A tryptophan on a β-strand marks the site studied here on choline-binding protein A from Lachnospiraceae, alongside a second tryptophan, tyrosines and several charged residues. The binder is a 69-residue minibinder. All structures and outcomes are computed, and none has been confirmed by experiment.

Target sequence: MFAVVPAFASPEHAKTGNFSWVTTNNSWVAYNEQGGLATGWIKYHDNIYYLNKSGVMKTGWIKEDNNWYYLKEDSGELITNQWVDNYYLDATGKMAKIR

Starting design: QTMKEKIREALKGYSEEEREILKEAAASLDEDLDTDIAKLYEKAEGEAPPADDAAWQEFKKAVREVLGQ

Computed backbone of the complex, before any changes:
Amino acid sequence: MFAVVPAFASPEHAKTGNFSWVTTNNSWVAYNEQGGLATGWIKYHDNIYYLNKSGVMKTGWIKEDNNWYYLKEDSGELITNQWVDNYYLDATGKMAKIR
Amino acid sequence: QTMKEKIREALKGYSEEEREILKEAAASLDEDLDTDIAKLYEKAEGEAPPADDAAWQEFKKAVREVLGQ
Repeated sequence: MFAVVPAFASPEHAKTGNFSWVTTNNSWVAYNEQGGLATGWIKYHDNIYYLNKSGVMKTGWIKEDNNWYYLKEDSGELITNQWVDNYYLDATGKMAKIR
Repeated sequence: QTMKEKIREALKGYSEEEREILKEAAASLDEDLDTDIAKLYEKAEGEAPPADDAAWQEFKKAVREVLGQ
């Protein structure tokens, strides 16, 4: 038996499920299959998203466990294996230092 | 132009309510609130937030100092 850090602390451990999305106050909120607010990293239809502690979908740069991730401004989807500006986001979405 | 000067210039586009949110975010240890500070960083510096945490914490400290005046 392992001592457990919460399973949703990184995109690699995103919770997969059939989430229901609702827009409110120009933001998106996701509900899990139990009808509660989804929070943390989630995977929906092959894309990864981050919901803050209030269930609100984040966009732009976010910092988690001393790693930076980038969520597309228009959709909230995690960018991976791709350059954004002058830095590279690796296969897990982590910003790699460049130039 | 100093880091604080860049922050002050970037803040001109922020309302009083938005500045209060940033003040709380900059003082918080909750990384979820760093998203708001990261948006300010991009506006002030014109680039992605620094990968180095010490540089990031230095920026947050500068934000706290500017907004605490």

## Round 1: D34S and K39R

The D34S and K39R substitutions are predicted to enhance affinity greatly. In helix 3, the original D34 only grazes target K63, and K39 hardly reaches target T59 and E73. S34 now rests against K63 and hydrogen-bonds to its backbone, while R39 forms a salt bridge with E73 and hydrogen-bonds to the side chain and backbone of T59. Binder D32 also gains contacts with target N52 and K53, and binder A38 with target W61. The small hydroxyl and the branched guanidinium plausibly both help, and the pair enters the working design.

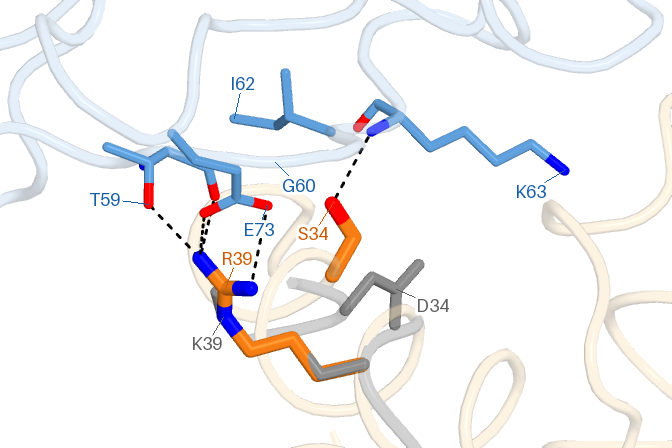
D34S and K39R near target T59, K63 and E73, with old side chains gray, new ones orange and target residues blue. The close-ups each come from a single predicted structure, whose polar contacts are dashed; only those that persist from model to model count as bonds in the text.

## Round 2: E31D, E42D and P49K

The E31D/E42D/P49K variant shows sharply reduced predicted binding and is discarded. In the working design, E31 lies against target K63 and E64, E42 hydrogen-bonds to target W61, and P49 sits on target W61 and W68. The variant cannot be placed reliably. A flexible, charged lysine may suit the tryptophans less well than a proline ring, although its effect is not isolated.

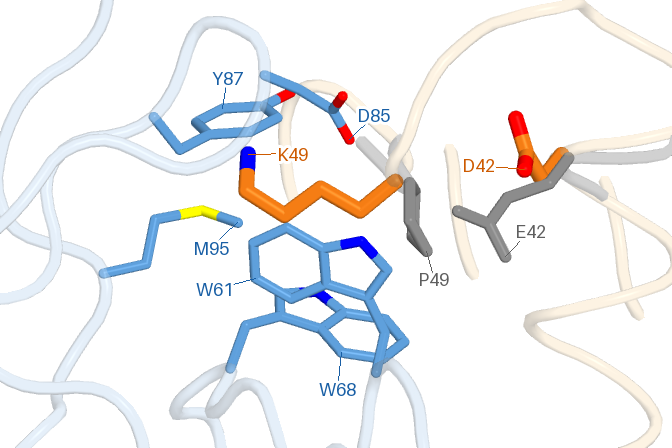
P49K and E42D, overlaid on the earlier pose, near target W61, W68, D85 and Y87.

## Round 3: D32E, A38V and A48L

The D32E/A38V/A48L variant is expected to lose much of its affinity and is set aside. Binder D32 hydrogen-bonds to target Y50, while A38 meets target W61 and W68, and A48 meets W61, D85 and Y87. Every replacement is larger, which suggests crowding, but no dependable complex emerges to confirm it.

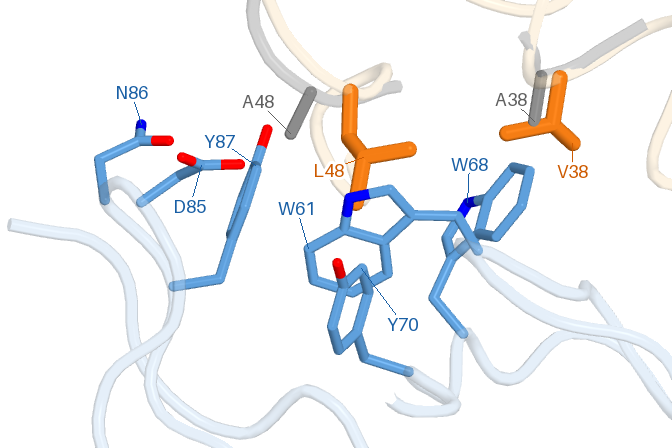
A38V and A48L, overlaid on the earlier pose, near target W61, W68 and Y87.

## Round 4: D30E, A48L and D53Y

The D30E, A48L and D53Y substitutions strongly reduce computed affinity and are not kept. Binder D30 and D53 form salt bridges with target K53 and K63, respectively. Glutamate preserves the charge at 30, whereas tyrosine removes it at 53, and leucine again adds bulk beside target W61. With the variant's position uncertain, these possible costs cannot be separated.

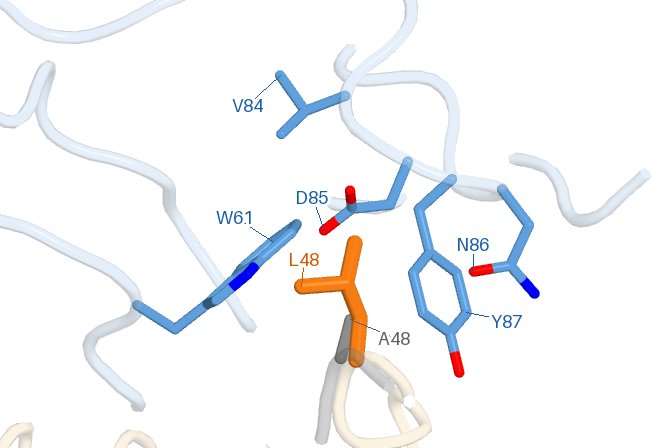
A48L, overlaid on the earlier pose, near target W61, D85 and Y87.

## Round 5: E31D

The E31D variant shows improved predicted binding and becomes the working design. Like the glutamate before it, D31 in helix 3 rests against target K63 and E64. It also brings a negative charge close to E64, which would normally be unfavorable, so the contacts do not explain the gain.

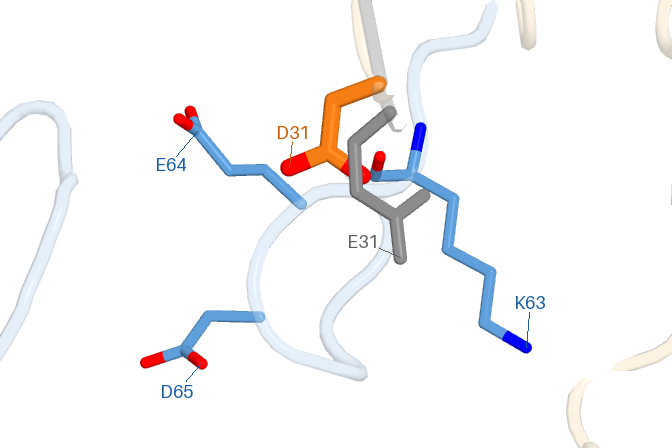
E31D beside target K63, E64 and D65.

## Round 6: A51E

The A51E variant is expected to lose substantial affinity, so alanine stays. Loop residue A51 lies against target Y87 and hydrogen-bonds to it through the binder backbone. E51 loses that bond and only brushes target Y87 and I98. A long, charged side chain probably keeps the loop from settling on this largely nonpolar patch.

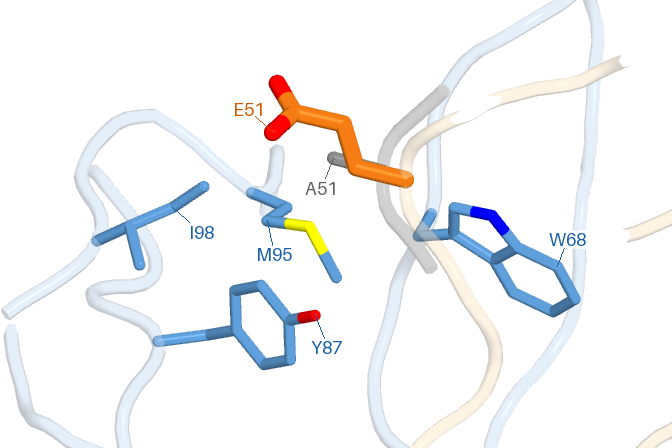
A51E near target W68, Y87, M95 and I98.

## Round 7: E42H

The E42H substitution markedly reduces modelled affinity and is dropped. E42, in helix 3, hydrogen-bonds to target W61 despite lying near the like charge of target D85. Histidine removes that repulsion, yet yields no well-defined complex. The reach or hydrogen-bond acceptance of glutamate may therefore outweigh its electrostatic cost.

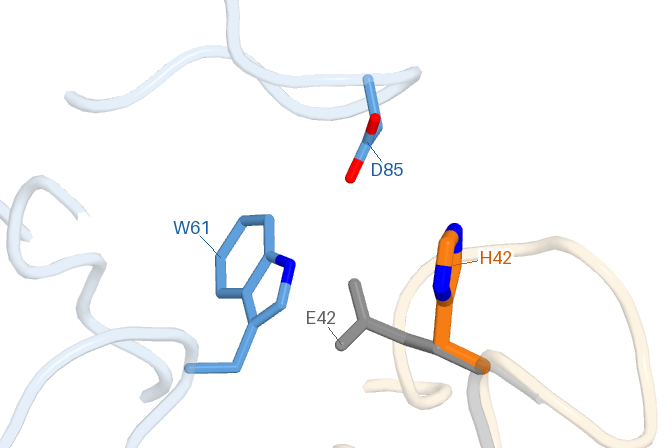
E42H, overlaid on the earlier pose, near target W61 and D85.

## Round 8: D32Q, R39Y and W56H

The D32Q/R39Y/W56H variant shows far weaker predicted binding and is not retained. Binder D32 contacts target Y50, N52 and K53, R39 links target T59 and E73, and W56 in helix 4 covers target K63 and W68. The new contacts are uncertain, but tyrosine cannot replace the salt bridge, and histidine offers less packing surface than tryptophan.

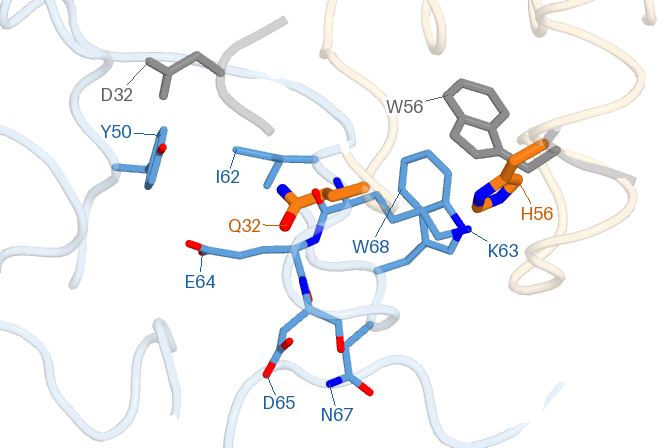
D32Q and W56H, overlaid on the earlier pose, near target Y50, K63 and W68.

## Round 9: D31E, D32G and A51S

The D31E/D32G/A51S variant is predicted to lose considerable affinity, leaving the working design unchanged. D31E undoes round 5, glycine removes the side chain that bonds to target Y50, and serine adds polarity against target Y87. Any of these could contribute, and the variant has no trustworthy placement to distinguish them.

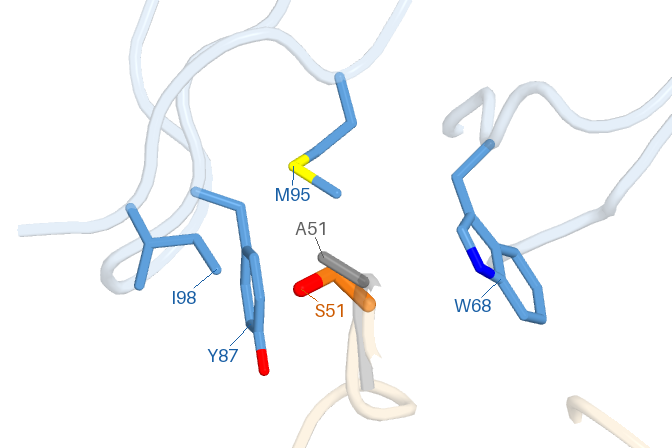
A51S near target W68, Y87, M95 and I98.

## Round 10: T35E, A48R and P49I

The T35E, A48R and P49I substitutions greatly reduce predicted affinity and are discarded. T35 in helix 3 nestles against target K58 and I62, while loop residues A48 and P49 together contact target W61, W68 and Y87. Larger side chains may disrupt both patches, although the resulting arrangement is unresolved.

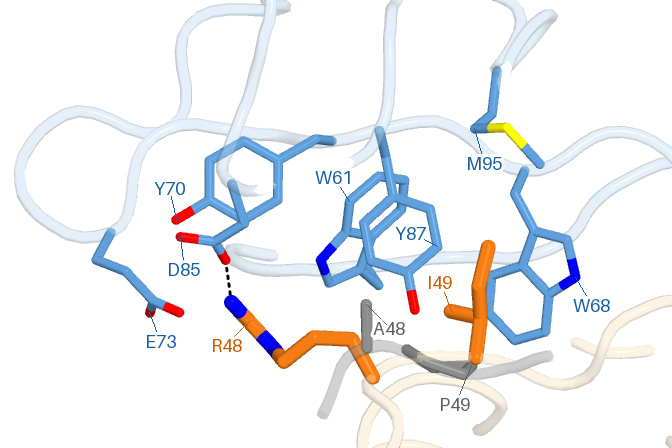
A48R and P49I near target W61, W68, D85 and Y87.

## Round 11: A48R

The A48R variant shows severely reduced computed binding and is dropped. This mutation alone is enough to leave the binder without a reliable position. Arginine could in principle pair with target D85, but the space alanine occupies against target W61 and Y87 appears too tight, a reading consistent with both A48L variants.

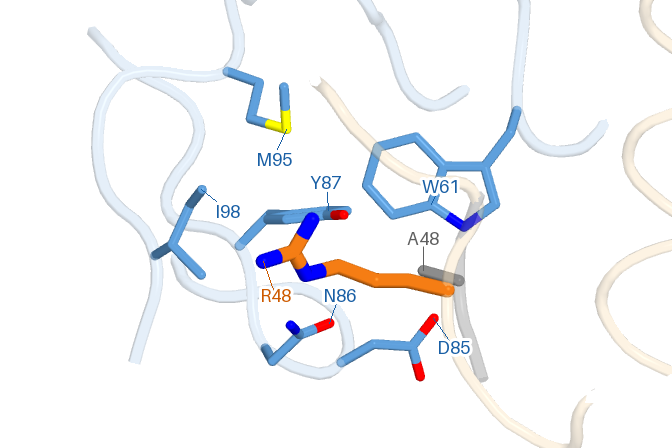
A48R, overlaid on the earlier pose, near target W61, D85 and Y87.

## Round 12: S34D

The S34D variant is expected to lose a great deal of affinity, so serine stays. S34 hydrogen-bonds to the backbone of target K63, and restoring aspartate leaves no credible complex even with R39 present. This isolates the importance of serine in the working design, probably because its hydroxyl can donate a hydrogen bond where a carboxylate cannot.

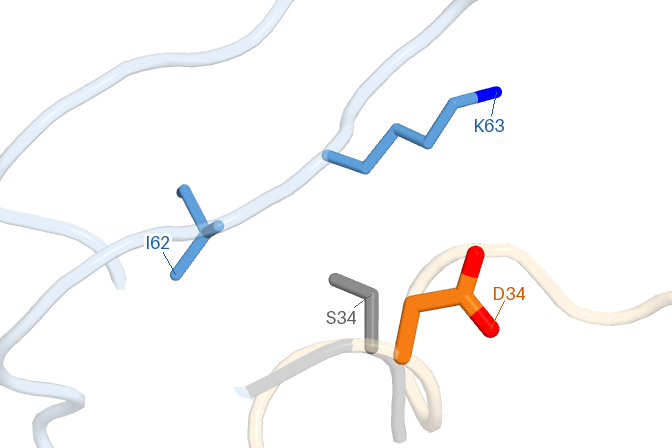
S34D beside target I62 and K63.

## Round 13: S34D and I37V

The S34D and I37V substitutions sharply reduce modelled affinity and are not kept. Binder I37 has no persistent target contact, and the variant again lacks a clear placement. Losing the serine that bonds to target K63 could account for the result, and shortening residue 37 provides no evident rescue.

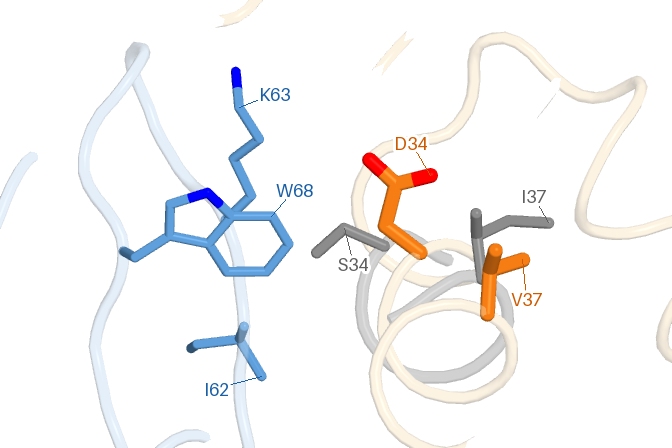
S34D and I37V near target I62, K63 and W68.

## Round 14: D31N, S34H and A51V

The D31N/S34H/A51V variant shows much poorer predicted binding and is set aside. Asparagine removes the like charge beside target E64, but histidine and valine enlarge residues that sit against target K63 and Y87, respectively. Crowding is a plausible cause, though the modelled complex is too uncertain to show it.

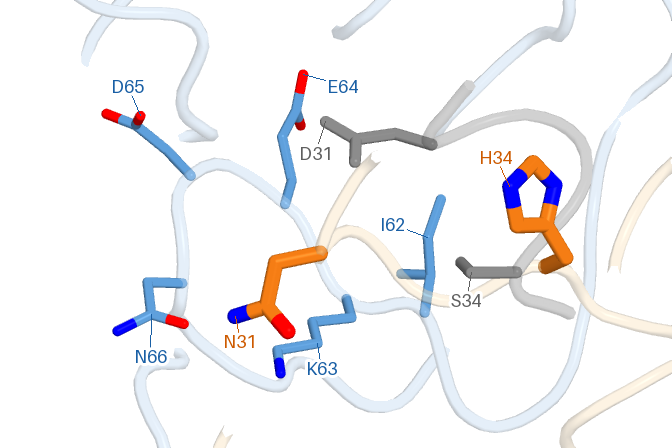
D31N and S34H, overlaid on the earlier pose, near target I62, K63 and E64.

## Round 15: E42N, P50L and D53L

The E42N/P50L/D53L variant is predicted to suffer a large loss of affinity and is discarded. The mutations shorten the side chain that bonds to target W61, replace a rigid proline whose backbone bonds to target W68, and remove the charge paired with target K63. No reliable binding mode results, and the individual effects remain unknown.

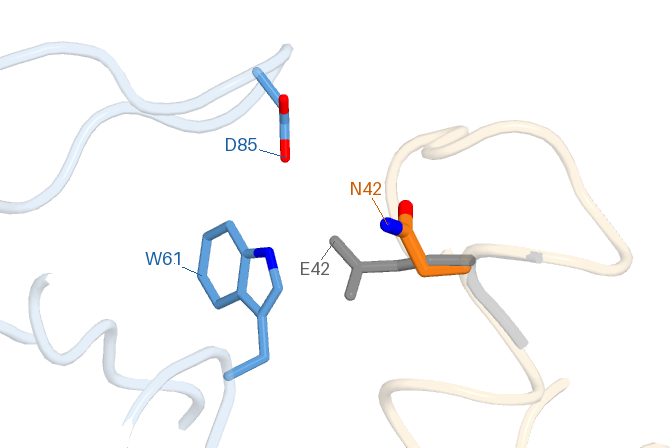
E42N, overlaid on the earlier pose, near target W61 and D85.

## Round 16: L29E, D31S and E47N

The L29E, D31S and E47N substitutions enhance predicted affinity and are carried forward. S31 sheds the like charge near target E64, rests against I62 and E64, and hydrogen-bonds to the K63 backbone. Meanwhile, binder D32 loses its hydrogen bond to target Y50 and its contacts with target K53. Loop positions 29 and 47 make no lasting target contact before or after, so S31 offers the most direct explanation, but its contribution is not isolated.

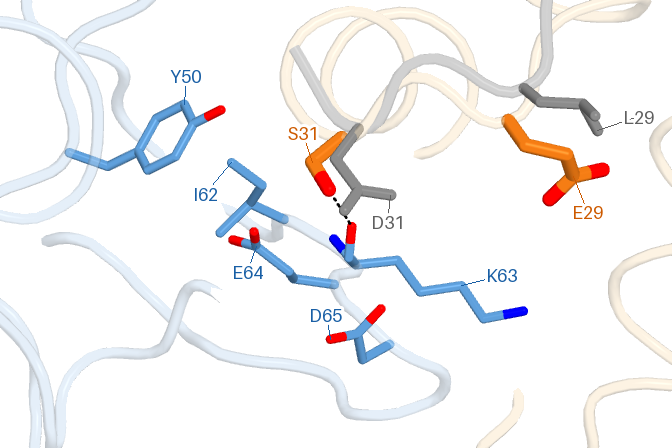
D31S and L29E with target Y50, I62, K63 and E64.

## What the target favors

The round 16 design is the best overall, with far stronger predicted binding than the start. It carries L29E, E31S, D34S, K39R and E47N.

Final design: QTMKEKIREALKGYSEEEREILKEAAASEDSDLSTDIARLYEKAEGNAPPADDAAWQEFKKAVREVLGQ

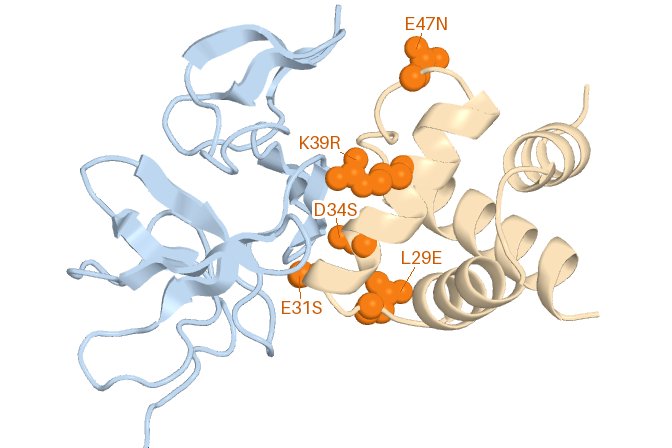
The final complex, with the target pale blue, the binder pale orange and side chains that differ from the start as orange spheres.

The predictions favor small hydroxyl side chains at binder positions 31 and 34, bonded to the backbone of target K63, with the firmest evidence at 34. The favored design also places threonine at 35 against target K58 and I62, arginine at 39 against T59 and E73, and aspartates at 30 and 53 opposite K53 and K63. The target's aromatic surface of W61, W68 and Y87 is met by the binder's compact A38, A48, P49 and P50, with the larger W56 spanning target K63 and W68.

Glutamate is preferred to histidine at binder position 42, although its bond to target W61 is absent from the final model. The predictions also argue against aspartate at 34 and long, charged side chains at 48 and 51. Other added bulk against the aromatic surface and removal of salt bridges appear unfavorable too, but that evidence comes only from combined mutations.